# Fitting a nanobody to a DUF5640 protein

How can a binder cover a patch of aromatic and aliphatic side chains that is interspersed with both acids and lysines? Burying greasy surface is generally favorable, but burying a charge without a partner is costly. This problem is posed by a site, formed mostly of strands, on a DUF5640 domain-containing protein from Arcticibacterium luteifluviistationis.

Target sequence: MGTRSHYFEMDKKTRIYTLLSTSLFILFYFGIKHFQEINFESEIIGVWESKALNQEKFSFNFKDNKVVEIYNGDLLLEMNYSIGDVLIELIENDLVIKTYQYEIDGSVLTLEEKGDKLNFYKKEN

Starting nanobody: QVQLVESGGGLVQAGGSLRLSCAASESISSFDAMGWFRQAPGPEREFVATILWIGGSTYYRNSVKGRFTISRDNAKNTVYLQMNNMKPEDTAVYYCAASRNWLQFLMGLADYWGQGTQVTVSS

Here is the predicted structure of the unmutated complex.
């Protein structure tokens, strides 16, 4: 029953405990990240409308990985987007071309860039 | 103080062509978007075309797709609207616009506006 045997068990227990706690932290971290991604993506999905010039309507239609911009019934563009906790990135040809800070409060989407805020309202069917 | 100066408007017969120019008083690289709106007598001002600085992508109102082309000359700080196969419904005052925020531009909330140039298409 030498000190070598006790040392082996403590070192092995320490390695196992460290591995388990690290693994649990990693799983918890990815679980939180996954939940956050699902939550943000589900909140943004839908049609958000604002008034363009002179009562014409401008809207975003956020779908899975794509956003469609519509101006008075005309399709203007379709882009990829990504959404995180505070940012939406519009992506064209794998290049981020615009970044917005955003906030969703019920049926109101607020986009902000360079200090300018624009409000969009969720379109009810 | 940014200034936008339109030129190239005038009278054209249906089926004809015109080219509008918009010269900016500063580098057009400072804007997210530049482009054109138009206003006919009575109706509200409407979006016509835009060009994004980053990527150079162009977008058009559906009624002008295939007939109108927007382009830029960075060295001259100028944006152009080539209008081909013109129709009487294209008759309007055409306004050059520029914005540091592309969403604001598409919503008609551009930061800077020209004074407009009249385009008249006779049948």
């Amino acid at each position: 029953m030498g000190t070598r045997s006790h040392y082996f068990e403590m070192d092995k227990k320490t390695r196992i405990y460290t591995l388990l706690s690290t693994s649990l932290f990693i799983l918890f971290y990815f679980g939180i990240k996954h939940f956050q991604e699902i939550n943000f993506e589900s909140e943004i999905i839908g049609v958000w409308e604002s008034k363009a010039l002179n009562q014409e309507k401008f809207s975003f239609n956020f779908k899975d990985n794509k956003v469609v911009e519509i101006y008075n019934g005309d399709l203007l563009l379709e882009m990829n987007y990504s959404i995180g906790d505070v940012l939406i990135e519009l992506i064209e040809n794998d290049l981020v071309i615009k970044t917005y800070q955003y906030e969703i409060d019920g049926s109101v989407l607020t986009l902000e860039e360079k200090g300018d805020k624009l409000n969009f309202y969720k379109k009810e069917n | 103080q940014v200034q936008l100066v339109e030129s190239g408007g005038g009278l054209v017969q249906a089926g004809g062509s015109l080219r509008l120019s918009c010269a900016a008083s500063e580098s057009i690289s400072s804007f997210d978007a530049m482009g054109w709106f138009r206003q006919a007598p009575g109706p509200e001002r409407e979006f016509v075309a835009t060009i994004l600085w980053i990527g150079g992508s162009t977008y058009y109102r559906n009624s002008v797709k295939g007939r109108f082309t927007i382009s830029r000359d960075n060295a001259k700080n100028t944006v152009y609207l080539q209008m081909n196969n013109m129709k009487p419904e294209d008759t309007a005052v055409y306004y050059c616009a520029a914005s540091r925020n592309w969403l604001q531009f598409l919503m008609g909330l551009a930061d800077y506006w020209g004074q407009g140039t009249q385009v008249t298409v006779s049948s």

All structures and outcomes here come from predictions, not from measured affinities. Numbering is sequential along each chain, not by an antibody scheme. Each candidate is made from, and compared with, the best design so far, called the reference. Replacements are always in the nanobody.

## S57E

Q: What follows when Ser57 in CDR2 becomes glutamate?

A: Computed binding goes down. Ser57 hydrogen-bonds to target Glu92, whereas the candidate has no reliable placement. Putting one carboxylate beside another probably causes repulsion. The starting design remains the reference.

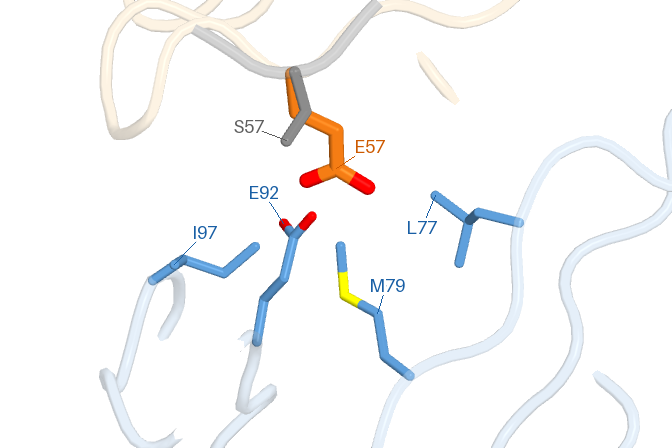
S57E, laid onto the earlier pose near target Leu77, Met79, Glu92 and Ile97, with the old side chain gray, the new one orange and the target's residues blue. In every panel, a dashed line is a polar contact in that particular model; the text goes by what most predictions agree on, which may be fewer bonds.

## D32N

Q: How does an amide fare in place of Asp32 in CDR1?

A: It lowers computed binding. Asp32 forms salt bridges with target Lys98 and Lys114, despite lying near Glu113. The candidate does not dock convincingly, which suggests that attraction to the lysines outweighs repulsion from the acid. Asp32 stays.

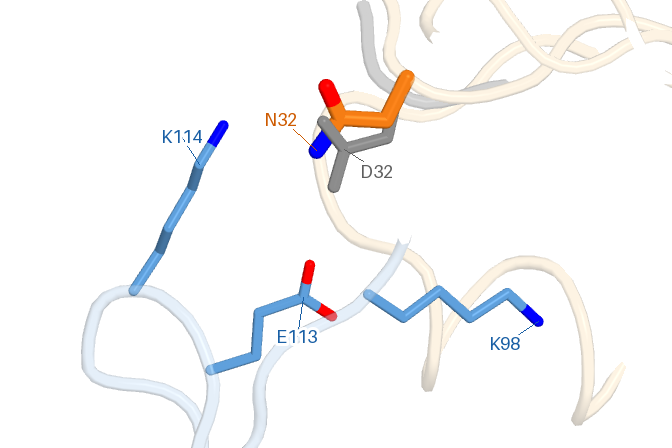
D32N beside target Lys98, Glu113 and Lys114.

## N101V

Q: What does valine do at position 101 in CDR3?

A: Computed binding holds about level. Asn101 hydrogen-bonds to target Glu113 and rests against it; valine keeps only the packing. Nanobody Asp32 also gains packing on target Lys98. The hydrogen bond appears dispensable, and the reference is unchanged.

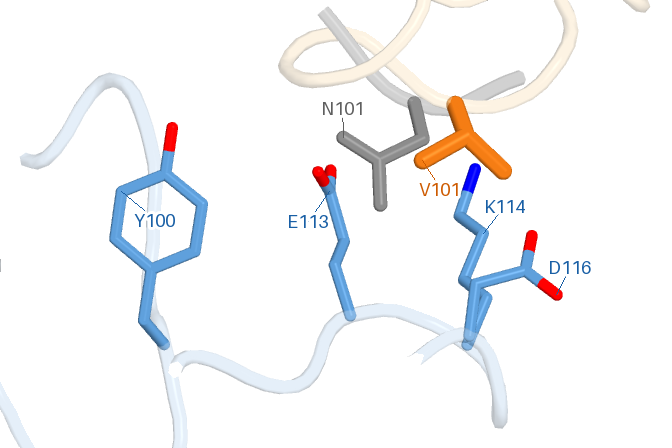
N101V near target Tyr100, Glu113, Lys114 and Asp116.

## L103G

Q: What happens when Leu103 in CDR3 loses its side chain?

A: Computed binding drops. Leu103 nestles among target Phe58, Phe60, Tyr100, Leu111 and Leu118, and no dependable pose emerges with glycine. The replacement probably leaves this hydrophobic pocket empty and loosens the loop. Leucine is retained.

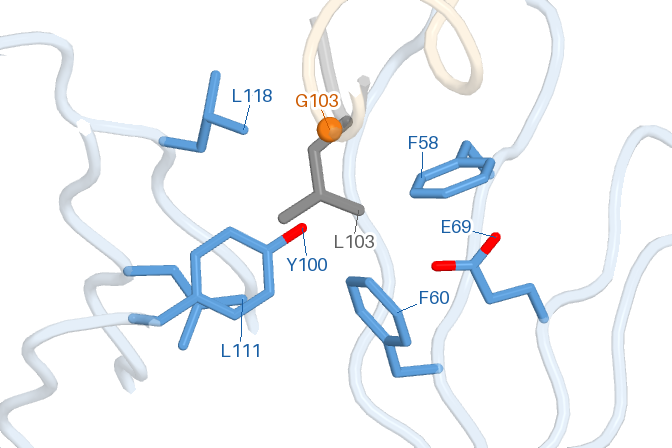
L103G with target Phe58, Phe60, Glu69, Tyr100, Leu111 and Leu118.

## L106W, M107W, G108A and L109W

Q: How does CDR3 respond to three tryptophans and an alanine in one stretch?

A: Computed binding goes down. In the reference, Leu106 touches target Phe58 and Leu76. Met107 covers target Phe58, Leu118 and Phe120, with a main-chain hydrogen bond to Leu53. Gly108 and Leu109 only graze the target. The candidate's position is uncertain; crowding is plausible, but no single replacement can be blamed. None is kept.

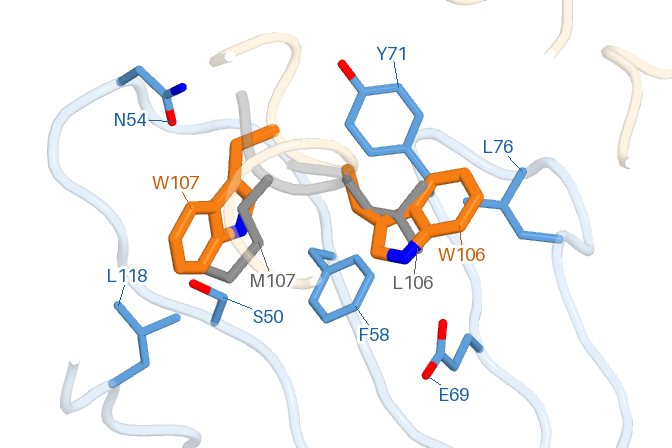
M107W and L106W amid target Ser50, Asn54, Phe58, Glu69, Tyr71, Leu76 and Leu118.

## Q104H

Q: What is the effect of histidine in place of Gln104 in CDR3?

A: Computed binding rises sharply, making this the new reference. Both side chains lie against target Asp116 and Leu118, so the local contacts do not explain the gain. Elsewhere, framework Glu44 gains a hydrogen bond to target Gln55, while nanobody Asp32 loses its bridge to target Lys114. A wider adjustment of the interface may be responsible.

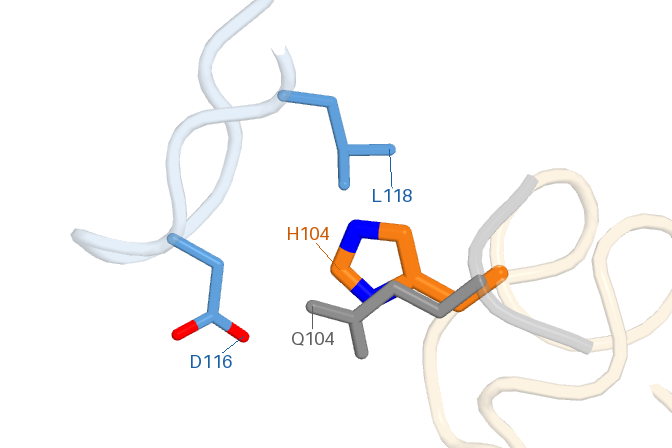
Q104H beside target Asp116 and Leu118.

## M107L

Q: What comes of exchanging Met107 in CDR3 for leucine?

A: A steep fall in computed binding. Leucine still meets target Phe58 and Leu118, but the main-chain hydrogen bond to Leu53 disappears, as does the one from nanobody Leu106 to target Asn72. A branched side chain may seat the loop less well than flexible methionine, which stays.

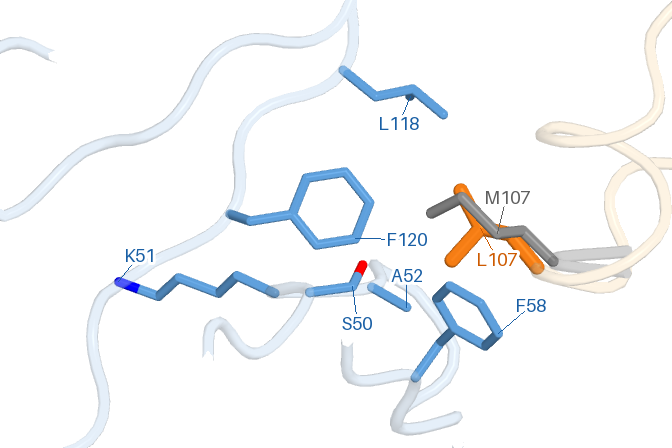
M107L with target Ser50, Lys51, Ala52, Phe58, Leu118 and Phe120.

## L106I

Q: How does isoleucine compare with Leu106 in CDR3?

A: Computed binding declines. Isoleucine keeps target Phe58 and adds Tyr71 and Leu76, but the backbone hydrogen bond to Asn72 goes. Framework Glu44 also lets go of target Gln55. In this setting, the extra packing seems not to repay the losses, and the reference stands.

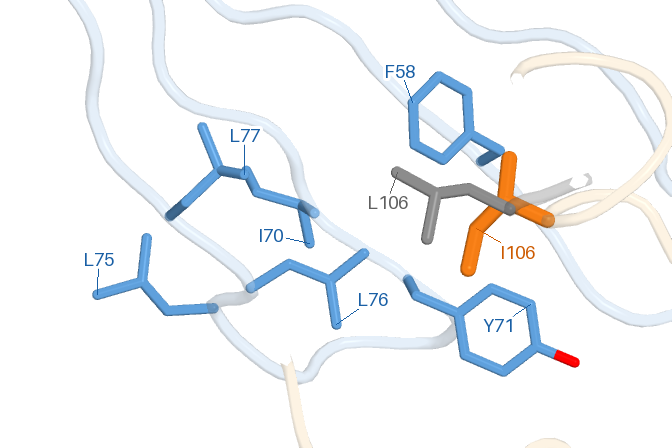
L106I near target Phe58, Ile70, Tyr71, Leu75, Leu76 and Leu77.

## G55Y, N101A, L103G and G108R

Q: What results from these replacements across CDR2 and CDR3?

A: Computed binding goes far down, and the nanobody adopts a different pose. Where glycines barely reached the target, Tyr55 now packs on its Leu95 and Ile97, and Arg108 pairs with its Glu56. However, Ala101 loses hydrogen bonds to target Tyr100 and Glu113, and Gly103 vacates the pocket. Since L103G is harmful alone, it is a likely contributor. The set is discarded.

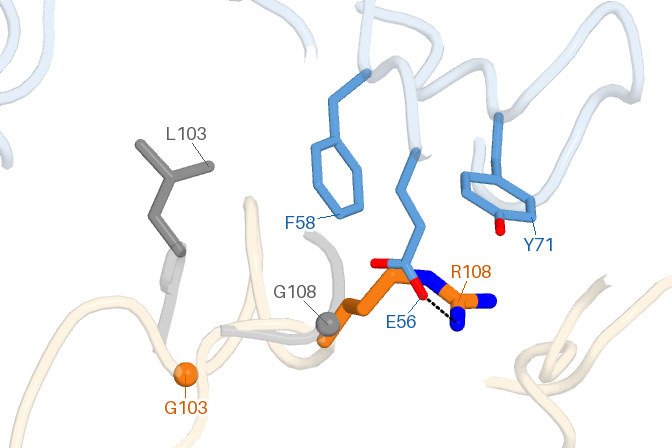
L103G and G108R, with the old binder laid onto the new pose, near target Glu56, Phe58 and Tyr71.

## D32N, I54V, G55Y and L103P

Q: Where does this combination, spanning all three CDRs, lead?

A: To much lower computed binding, without a trustworthy pose. Asn32 cannot form the salt bridge to target Lys98, Val54 shortens a side chain touching target Ile97, and Tyr55 adds bulk near target Leu95. Pro103 constrains the backbone and removes the pocket-filling leucine. Their separate effects are unresolved, and none carries forward.

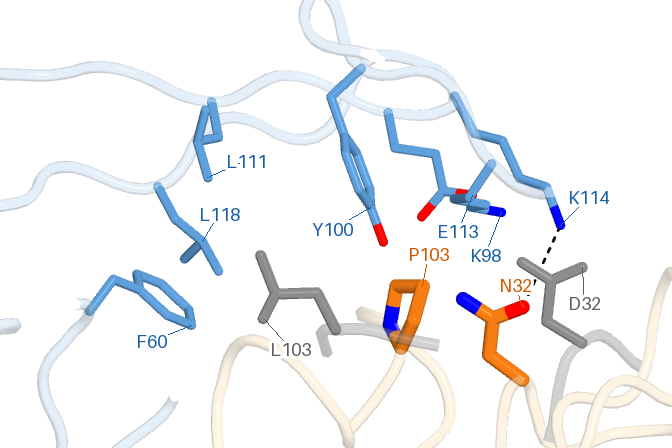
L103P and D32N with target Phe60, Lys98, Tyr100, Leu111, Glu113, Lys114 and Leu118.

## S57K, N101G, W102F and H104Q

Q: What does a lysine in CDR2 do together with these CDR3 replacements?

A: Computed binding goes up, and all four enter the reference. Lys57 rests against target Glu92, which serine now only brushed, and brings the opposite charge. Gly101 gives up asparagine's hydrogen bonds, and Phe102 leaves tryptophan's contacts, including target Leu77, Met79 and Ile97.

In exchange, the backbone of nanobody residues 102 to 104 hydrogen-bonds to target Glu113, and the restored Gln104 bonds to target Asp116. Glycine may let the loop reshape around these acids, though the credit belongs to the set.

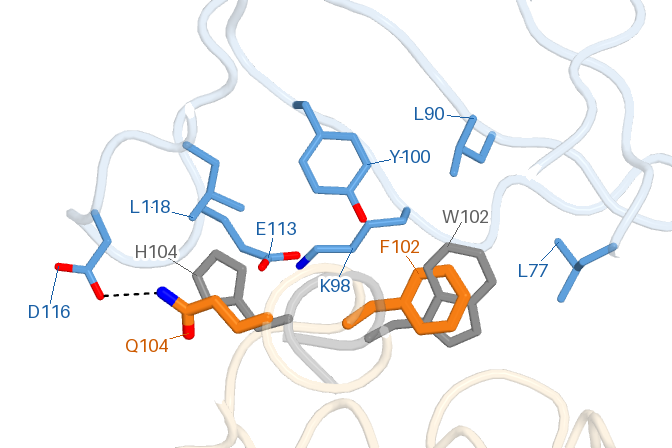
W102F and H104Q near target Leu77, Leu90, Lys98, Tyr100, Glu113, Asp116 and Leu118.

## L106I

Q: How does isoleucine at 106 fare in the altered CDR3?

A: Here computed binding increases, and the candidate becomes the reference. Isoleucine again adds target Tyr71 to Phe58 and gives up the bond to Asn72. This time, framework Phe37 gains target Leu53, and Glu44 bonds to the backbone of target Asn54, although nanobody Asp32 parts from target Lys98. The reversal suggests that this position's preference depends on the surrounding loop.

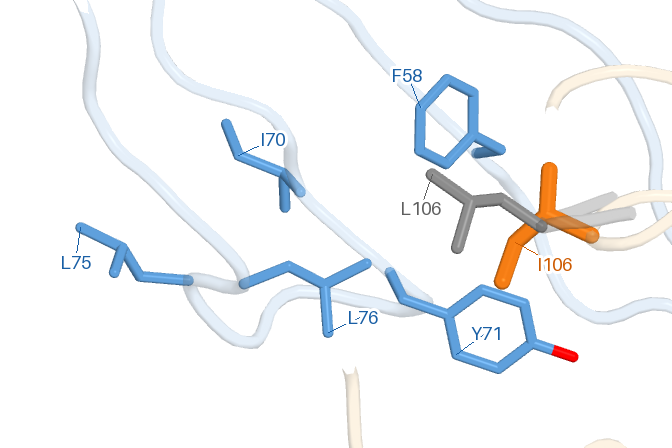
L106I beside target Phe58, Ile70, Tyr71, Leu75 and Leu76.

## I54V, G101P, F102L and L109T

Q: What follows from valine in CDR2 plus proline, leucine and threonine in CDR3?

A: Computed binding plunges, and no credible pose is found. In the reference, Ile54 covers target Leu95 and Ile97, Phe102 meets target Phe58 and Lys98, and Leu109 makes no lasting contact. Proline at 101 could distort the backbone that binds target Glu113, but its effect is not isolated. The reference stays.

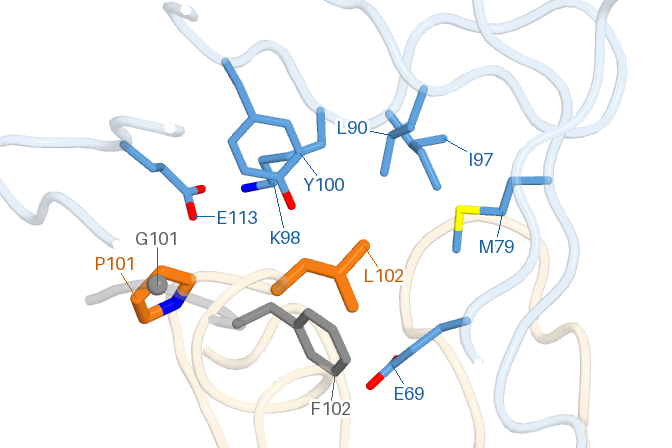
F102L and G101P with target Glu69, Met79, Leu90, Ile97, Lys98, Tyr100 and Glu113.

## F102D

Q: What happens when Phe102 in CDR3 becomes aspartate?

A: Computed binding falls a long way. Aspartate forms a salt bridge with target Lys98 and keeps the backbone bond to Glu113, but brings negative charge near that acid and abandons Phe58. Nanobody Ile54 also loses target Leu95 and Ile97. The new ion pair apparently cannot offset repulsion and lost packing, so phenylalanine remains.

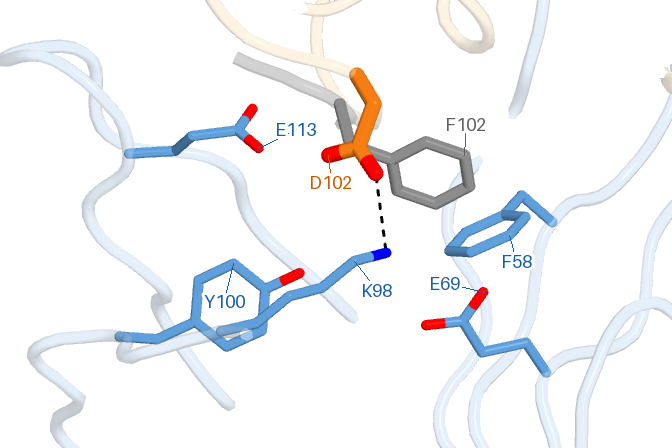
F102D among target Phe58, Glu69, Lys98, Tyr100 and Glu113.

## L103F

Q: What does an aromatic ring do in place of Leu103 in CDR3?

A: It sends computed binding sharply down. Phenylalanine keeps target Phe60, Tyr100 and Leu111 and reaches Leu90, but loses Phe58, Leu118 and Phe120. The pose shifts, breaking framework contacts with target Leu53 and Asn54. The ring probably fits the pocket less well than leucine, which is kept.

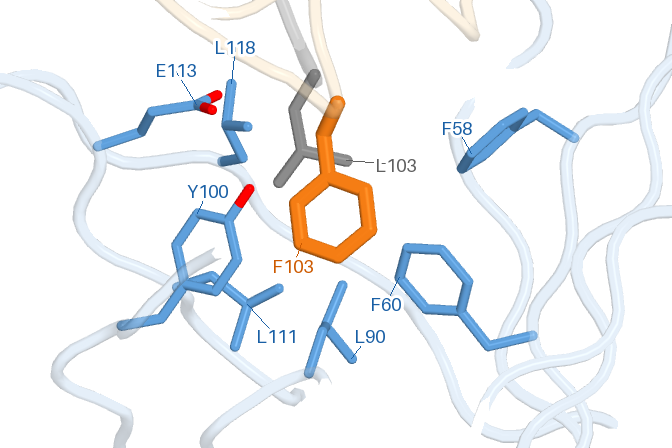
L103F with target Phe58, Phe60, Leu90, Tyr100, Leu111, Glu113 and Leu118.

## The resulting design

The best design carries S57K, N101G, W102F and L106I, with position 104 back at glutamine. Its computed binding is far above that of the start, and its interface is confidently predicted.

Final nanobody: QVQLVESGGGLVQAGGSLRLSCAASESISSFDAMGWFRQAPGPEREFVATILWIGGKTYYRNSVKGRFTISRDNAKNTVYLQMNNMKPEDTAVYYCAASRGFLQFIMGLADYWGQGTQVTVSS

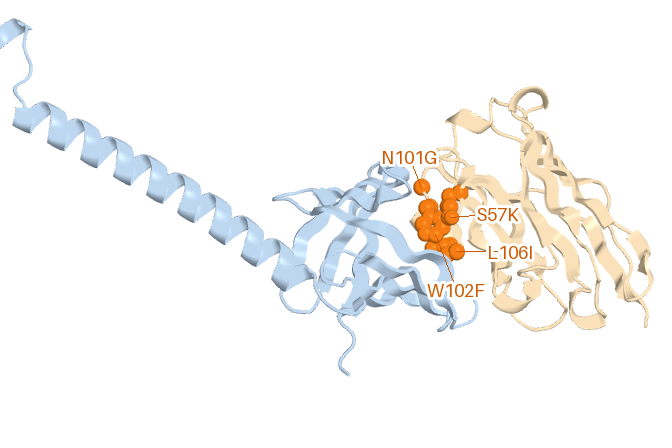
The final complex, with the target pale blue, the binder pale orange and side chains that differ from the start as orange spheres.

## What this target wants

The predictions favor a hydrophobic CDR3 core: leucine at 103 in the pocket lined by target Phe58, Phe60, Tyr100, Leu111 and Leu118, an aromatic at 102, and methionine at 107 over target Leu118 and Phe120. Isoleucine at 106 suits target Tyr71, but is favored only in the remodelled loop.

Around that core, they favor complementary polar groups: Asp32 toward the target's lysines, Lys57 in a salt bridge with target Glu92, and the 102 to 104 backbone against target Glu113. Glutamine or histidine can serve at 104 beside target Asp116, depending on context. Nanobody Ile54, Tyr59 and framework residues extend the interface.

They disfavor acids at 57 or 102, neutralizing Asp32, leucine at 107, glycine or phenylalanine at 103, and the tryptophan-rich combination at 106 to 109.